The nanobody covered a patch of β-strands, a short loop and the edge of a helix on a DUF4467 domain-containing protein from Bacteroidota. Much of this surface was hydrophobic, with a few charged and polar groups among the aliphatic and aromatic side chains. All structures and outcomes described here were computed, and none comes from a binding experiment.

Target sequence: MKIRFIFLFLIFFGLLSCNNKSSTEIYELVKQTEKIQIVFNTRLDKYTDITERRDIRKFDDYISEEDTPIYNCGYDGYIIFFGEQGSVRMDFNLSDDCQHVLYIFGDVLQTKKLTPDGLEYLRSLQPK

Starting nanobody sequence: DVQLVESGGGSVQAGGSLRLSCAASGRSFGLDRLAWFRQAPGKEREFVVAIKRYSGSTSYADSVKGRFTISVDNAKDTVYLQMNSLKPEDTAVYYCAARYAFSRSGGEYKYWGLGTQVTVSS

Computed backbone of the complex, before any changes:
Amino acid sequence: MKIRFIFLFLIFFGLLSCNNKSSTEIYELVKQTEKIQIVFNTRLDKYTDITERRDIRKFDDYISEEDTPIYNCGYDGYIIFFGEQGSVRMDFNLSDDCQHVLYIFGDVLQTKKLTPDGLEYLRSLQPK
Amino acid sequence: DVQLVESGGGSVQAGGSLRLSCAASGRSFGLDRLAWFRQAPGKEREFVVAIKRYSGSTSYADSVKGRFTISVDNAKDTVYLQMNSLKPEDTAVYYCAARYAFSRSGGEYKYWGLGTQVTVSS
């Protein structure tokens, strides 16, 4: 095993890590989003609309890249990301044990952890 | 996975009406684009109408504009096709089709029902 090969591998690995940070599923979703609608399952007749570009961009910070297991905890509400390429529905749970989102992207079921900021934001909108 | 089941087909006289239903099940919560296609015997399958489920945006084939109306009941996870002023040329098997946003299928519909027969007699 050549020491030069190991060194080049480590350098290459570091460069790939830096480049991969700029393009995630959530970043791509948020980039094409024109409006966000948030609905809580306890009040299906009311919703929060978000149309300001600045506020829409914050959703890239609300959902982490950390995968979760598929929980059996149900969902407190959902978010619709409206965009020209289509709309994506993201279900969320805010309970202490489950704090995650569920959505389909690239025909694949995704389950991601909510960030502390995402949890705080969604709880601030919760009825009552 | 996703399953689509059509119903409401049948026989009707020209000028009559039918309402087709397509019930979605499985991981259907994220389906955004829902469509109806049809295929007459000996012909290629053709587009009839599509709807973007959440925005309500629709697109109709010219041959059915003004006669057909697509709608969605998100609570029942069901898409409808109201067909009025039916003509013998509308005779076909009607298929429900669906896909997610950001599908790897390149814009093609990934999920299909088995179809329901519509027959319009003179």

Residues are numbered sequentially along each chain, without an antibody numbering scheme. At the start, the binder's CDR1 lay across the target's strands, CDR2 sat beside the target's Ile80 and Phe82, and CDR3 reached the target's Gly106–Asp107 loop and the nearby helix. Every mutation was made in the binder and judged against the working design, the best one up to that point.

Tyr54Thr, in CDR2, was predicted to diminish binding sharply. The tyrosine had rested against the target's Ile80, Phe82, Ser87 and Arg89, whereas the mutant could not be placed reliably. A short, branched threonine probably could not cover the surface that an aromatic ring had spanned.

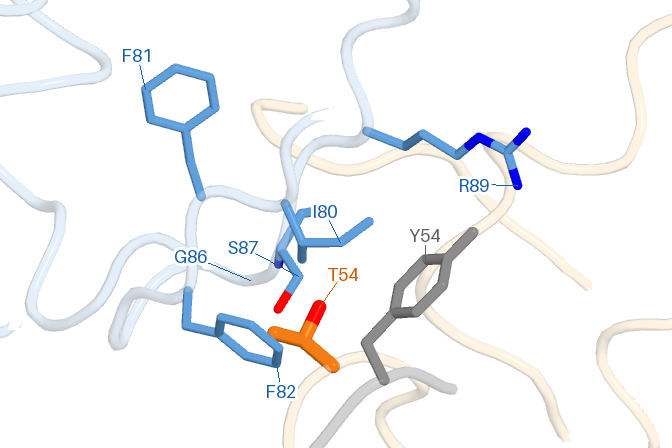
Tyr54Thr overlaid on the earlier pose near the target's Ile80, Phe82, Ser87 and Arg89, with the old side chain gray, the new one orange and target residues blue. Only one of the repeated predictions is pictured each time, with dashes for its possible hydrogen bonds; the text follows the consensus of the predictions, so the two can differ.

The CDR3 pair Ser103Phe/Lys110Asp was also predicted to diminish binding greatly. Both original residues had engaged the target's Asp107, the serine through a hydrogen bond and the lysine through a salt bridge. Phenylalanine cannot donate that bond, and aspartate would set one negative charge near another. No dependable pose emerged, and either mutation could have been responsible.

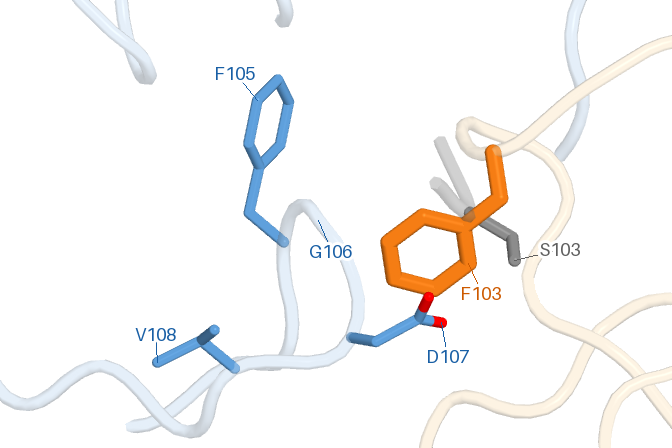
Ser103Phe superimposed on the earlier pose, beside target residues Phe105 to Val108.

With Arg104Gln in CDR3, predicted binding was essentially unchanged. Glutamine gave up the arginine's hydrogen bond to the backbone of the target's Gly106, but it still lay against that glycine and kept its own backbone bond to the target's Asp107. The arginine's charge thus seemed dispensable, although the starting sequence remained the working design.

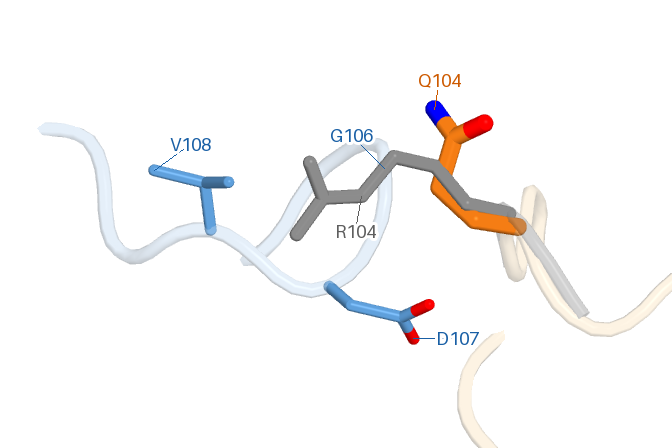
Arg104Gln next to the target's Gly106, Asp107 and Val108.

Arg27Val, in CDR1, was predicted to diminish binding. The arginine had leaned on the target's Leu109, and with valine the binding mode became uncertain. Although valine is hydrophobic, it may have lacked the reach and flexibility to meet that leucine.

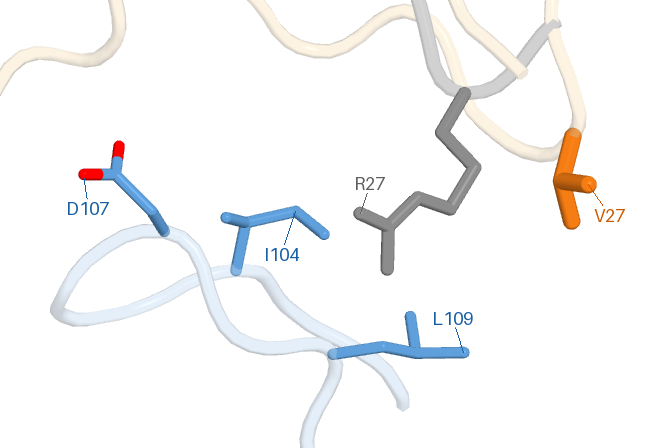
Arg27Val laid onto the earlier pose, with the target's Ile104, Asp107 and Leu109.

Predicted binding also fell with Tyr100Glu. This CDR3 tyrosine had contacted the target's Ile104 and Asp107, and the mutant had no trustworthy pose. Glutamate plausibly suited neither neighbor, offering little hydrophobic surface to the isoleucine and a like charge to the aspartate.

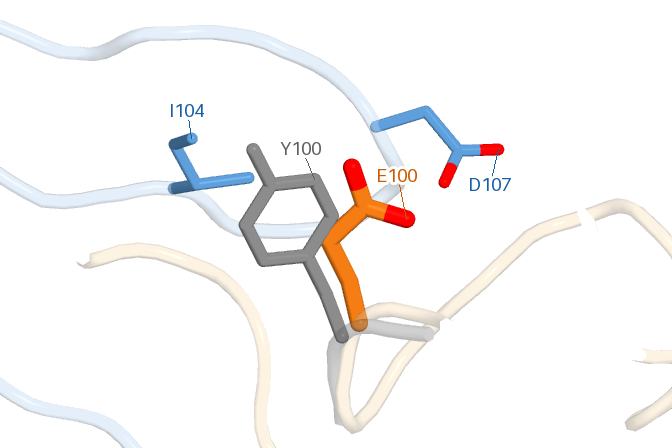
Tyr100Glu beside the target's Ile104 and Asp107.

Tyr54Ala/Phe102Trp was predicted to diminish binding by a wide margin. The binder's Phe102, in CDR3, had nestled among the target's Leu29, Gln32, Gln85, Val88 and Phe105, with a main-chain hydrogen bond to the target's Gly106. The double mutant found no convincing placement. Tryptophan may have crowded that site, but losing the ring at position 54 had already proved costly and could explain the result alone.

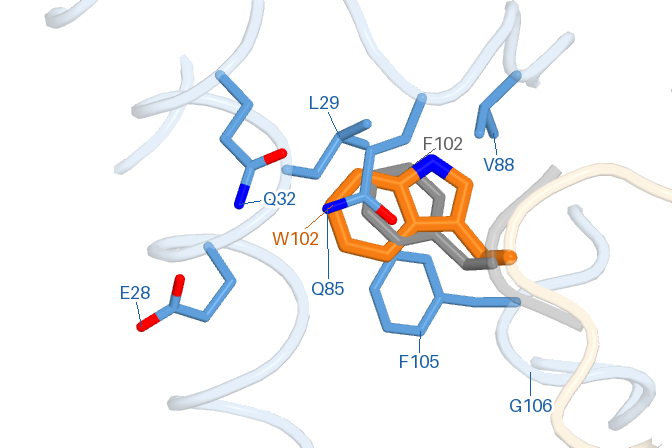
Phe102Trp among the target's Leu29, Gln32, Gln85, Val88 and Phe105.

For Asp32Gly in CDR1, a large drop in binding was predicted. The aspartate had sat against the target's Gly86 and Ser87 and hydrogen-bonded to that serine's backbone. Glycine left the pose unresolved, perhaps because it removed this polar anchor and also loosened the loop.

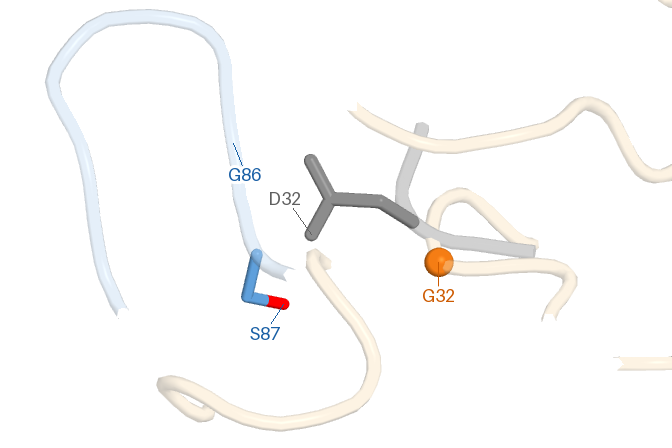
Asp32Gly at the target's Gly86 and Ser87.

Tyr54Phe/Ser55Ala, both in CDR2, was predicted to boost binding and became the working design. Phenylalanine kept the tyrosine's contacts with the target's Ile80, Phe82, Ser87 and Arg89, while alanine, like the serine, only grazed the target's Phe82. Shedding hydroxyl groups beside a hydrophobic patch may have helped, but the contacts did not show which mutation mattered.

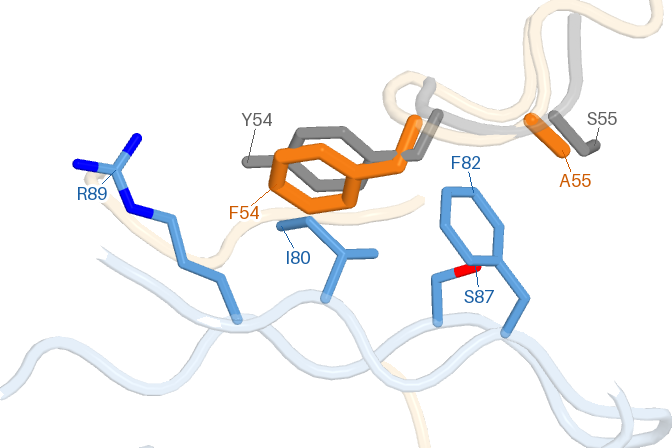
Tyr54Phe/Ser55Ala facing the target's Ile80, Phe82, Ser87 and Arg89.

Arg104Tyr was predicted to diminish binding. Tyrosine still touched the target's Gly106, but the hydrogen bonds to that glycine and to the target's Asp107 were both gone. The tolerated glutamine had kept the bond to Asp107, suggesting that a bulky ring disturbed a backbone fit that flexible side chains allowed.

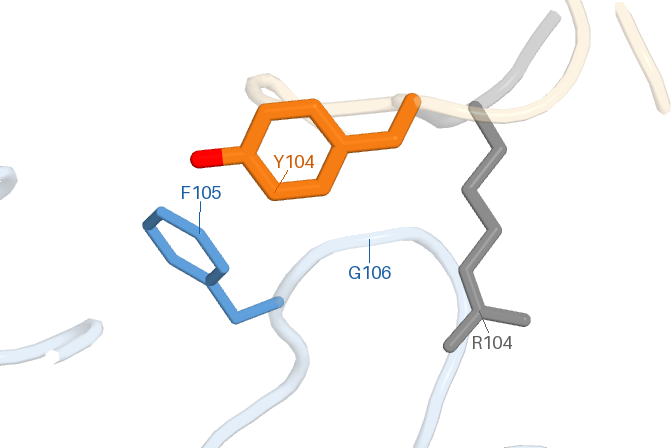
Arg104Tyr near the target's Phe105 and Gly106, with the previous binder overlaid on the new pose.

A steep loss of binding was predicted for Arg27Ile. In the working design, the arginine only brushed the target's Ile104, Asp107 and Leu109, yet the mutant had no reliable pose. Such light contacts did not explain so large an effect. Since valine had also fared badly, β-branching may have upset the CDR1 conformation, or the positive charge may have mattered.

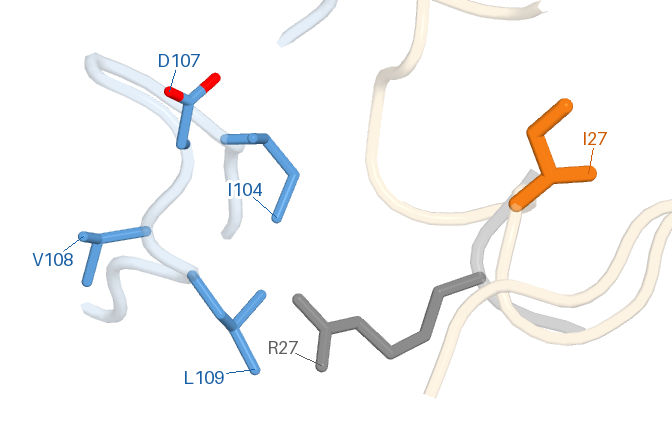
Arg27Ile alongside the target's Ile104, Asp107 and Leu109.

Phe54His/Ser105Asn was predicted to diminish binding. Histidine stayed against the target's Ile80, Phe82 and Ser87 but lost its Arg89. In CDR3, the asparagine skimmed the target's Asp107 just as the serine had. The smaller, more polar ring was the likelier cause, though it was not tested alone.

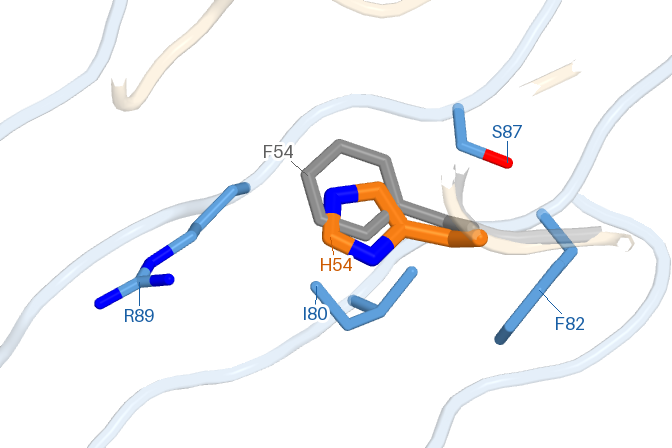
Phe54His with the target's Ile80, Phe82, Ser87 and Arg89.

Phe54Tyr/Tyr109Phe left predicted binding about level and was not kept. The restored tyrosine met the same target residues as phenylalanine, and the binder's position 109, in CDR3, had no lasting target contact with either ring. Unless the mutations offset each other, the hydroxyl at position 54 mattered little, hinting that Ser55Ala had contributed to the earlier gain.

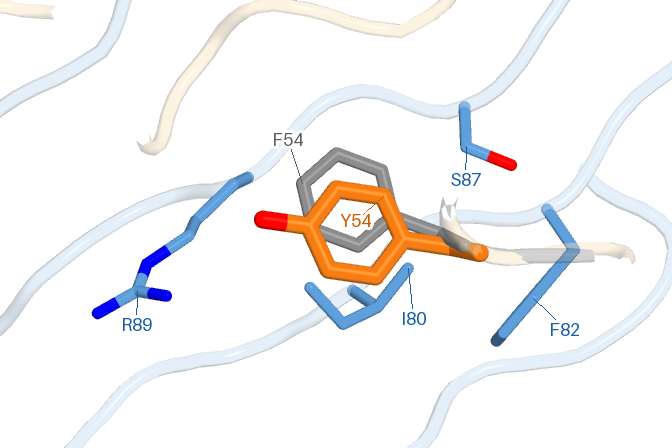
Phe54Tyr against the target's Ile80, Phe82, Ser87 and Arg89.

Asp32Thr was predicted to diminish binding severely. No credible pose replaced the aspartate's fit against the target's Gly86 and Ser87. Threonine is polar and far less flexible than glycine, so the two results together pointed to a need for the carboxylate, whose reach and geometry apparently suited the backbone of the target's Ser87.

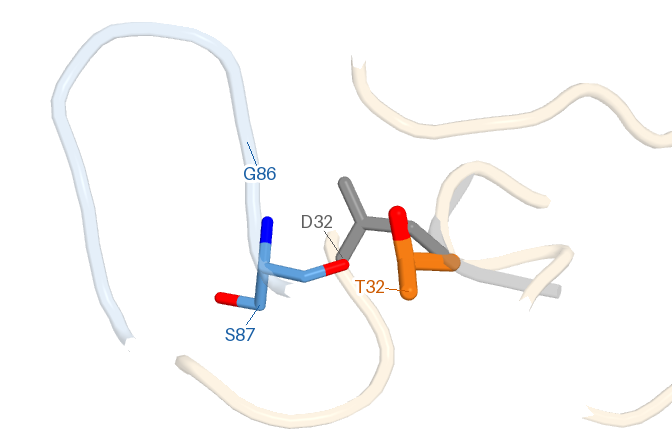
Asp32Thr superimposed on the earlier pose at the target's Gly86 and Ser87.

Ala55Leu/Lys110Asn made no appreciable difference to predicted binding and was set aside. Leucine turned a glancing contact with the target's Phe82 into real packing. At position 110, the lysine was by then only lightly touching the target's Asp107, as was the asparagine. Either both mutations were neutral, or better packing balanced the lost charge.

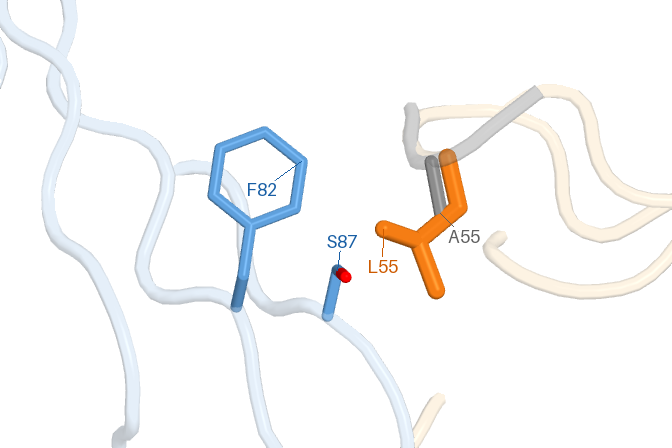
Ala55Leu beside the target's Phe82 and Ser87.

Ser57Asp, in CDR2, was predicted to boost binding and was carried into the working design. Neither serine nor aspartate made a persistent contact with the target, so the interface offered no direct explanation. An effect on loop shape or longer-range electrostatics was possible.

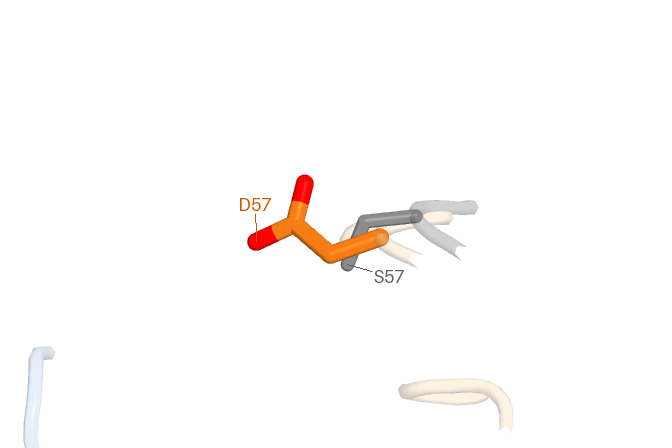
Ser57Asp, with no target residue near enough to be drawn.

The CDR1 pair Ser28Ala/Leu34Phe was predicted to boost binding too, and joined the working design. Neither position engaged the target steadily before or after, but the binder's Tyr100 picked up a contact with the target's Asp107, one it had also made in the starting design. The mutations may have settled the loops from within the nanobody, though their contributions could not be separated.

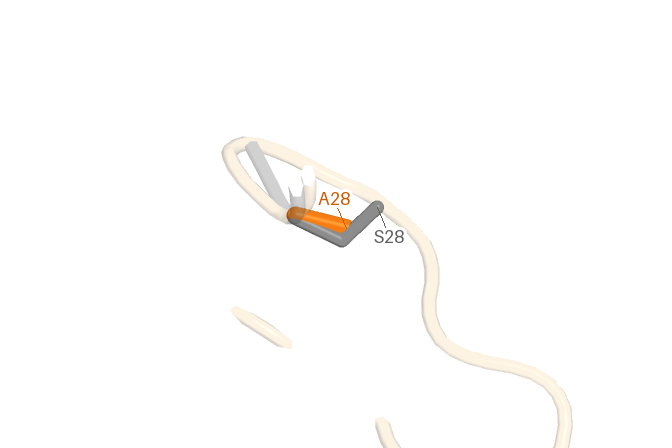
Ser28Ala, which has no target residue within drawing range.

Ser103Lys was predicted to diminish binding heavily. The serine's hydrogen bond to the target's Asp107 gave way to a marginal contact, despite the lysine's complementary charge. The binder also lost the backbone bond from Arg104 and the packing of Lys110, both with that aspartate, and the contact of Ala55 with the target's Phe82. The position seemed to need a small side chain, consistent with the earlier design that put phenylalanine there.

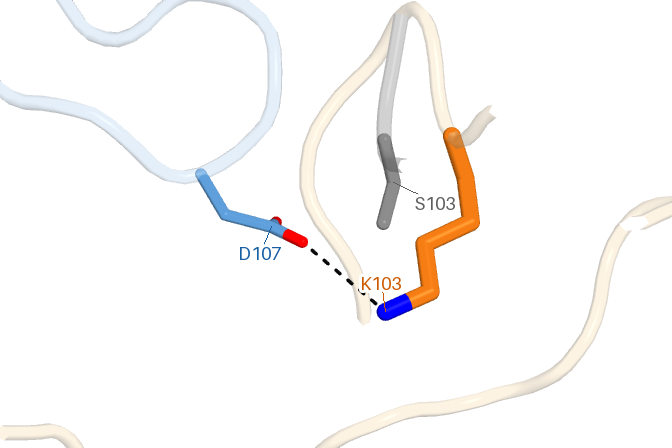
Ser103Lys next to the target's Asp107.

With Tyr100Lys, predicted binding dropped sharply. The tyrosine had been packed against the target's Ile104 and Asp107, and the mutant could not be positioned with any certainty. As both a negative and a positive replacement had done poorly, the loss of the broad aromatic ring was a better explanation than charge repulsion.

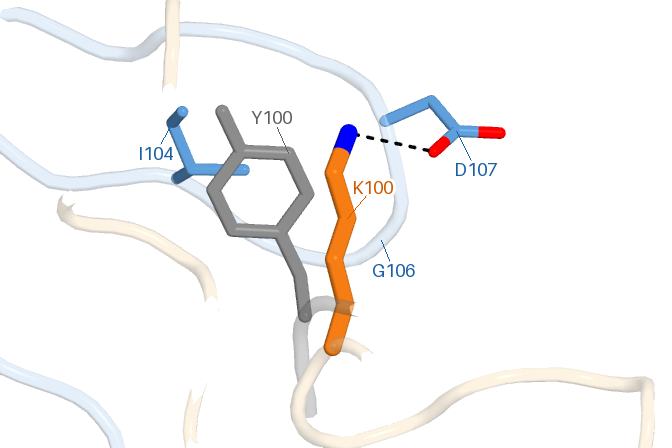
Tyr100Lys near the target's Ile104, Gly106 and Asp107.

The best design overall combined Ser28Ala/Leu34Phe/Tyr54Phe/Ser55Ala/Ser57Asp. It was predicted to bind far better than the starting nanobody, and its interface was modelled with confidence.

Final nanobody sequence: DVQLVESGGGSVQAGGSLRLSCAASGRAFGLDRFAWFRQAPGKEREFVVAIKRFAGDTSYADSVKGRFTISVDNAKDTVYLQMNSLKPEDTAVYYCAARYAFSRSGGEYKYWGLGTQVTVSS

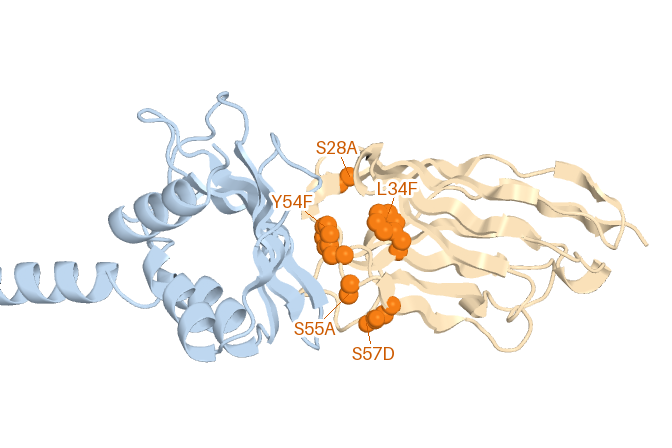
The whole final complex, with the target pale blue, the binder pale orange and side chains that differ from the start as orange spheres.

Against this target, the predictions favored aromatic rings on the hydrophobic patches: Phe or Tyr at binder position 54, over the target's Ile80 and Phe82, and Tyr at position 100, over the target's Ile104. The binder's Phe29, on the target's Arg89, Leu102, Tyr103, Ile104 and Leu109, and its Phe102, between helix and strands, also made broad contacts, although the first was never mutated and the second never alone. Among polar residues, the predictions favored the binder's Asp32 for the backbone of the target's Ser87, its small Ser103 for the target's Asp107, and Arg at binder position 27. Binder position 104 accepted a flexible Arg or Gln, while 55 and 110 appeared to have some latitude. Beyond the direct contacts, the binder's Asp57 and its Ala28/Phe34 pair were worth keeping.

The predictions argued against small residues at binder position 54, charged ones at 100, Gly or Thr at 32, large side chains at 103, Tyr at 104 and β-branched residues at 27. They also gave no support to adding lysine near the target's Asp107 at the expense of an existing ring or hydrogen bond.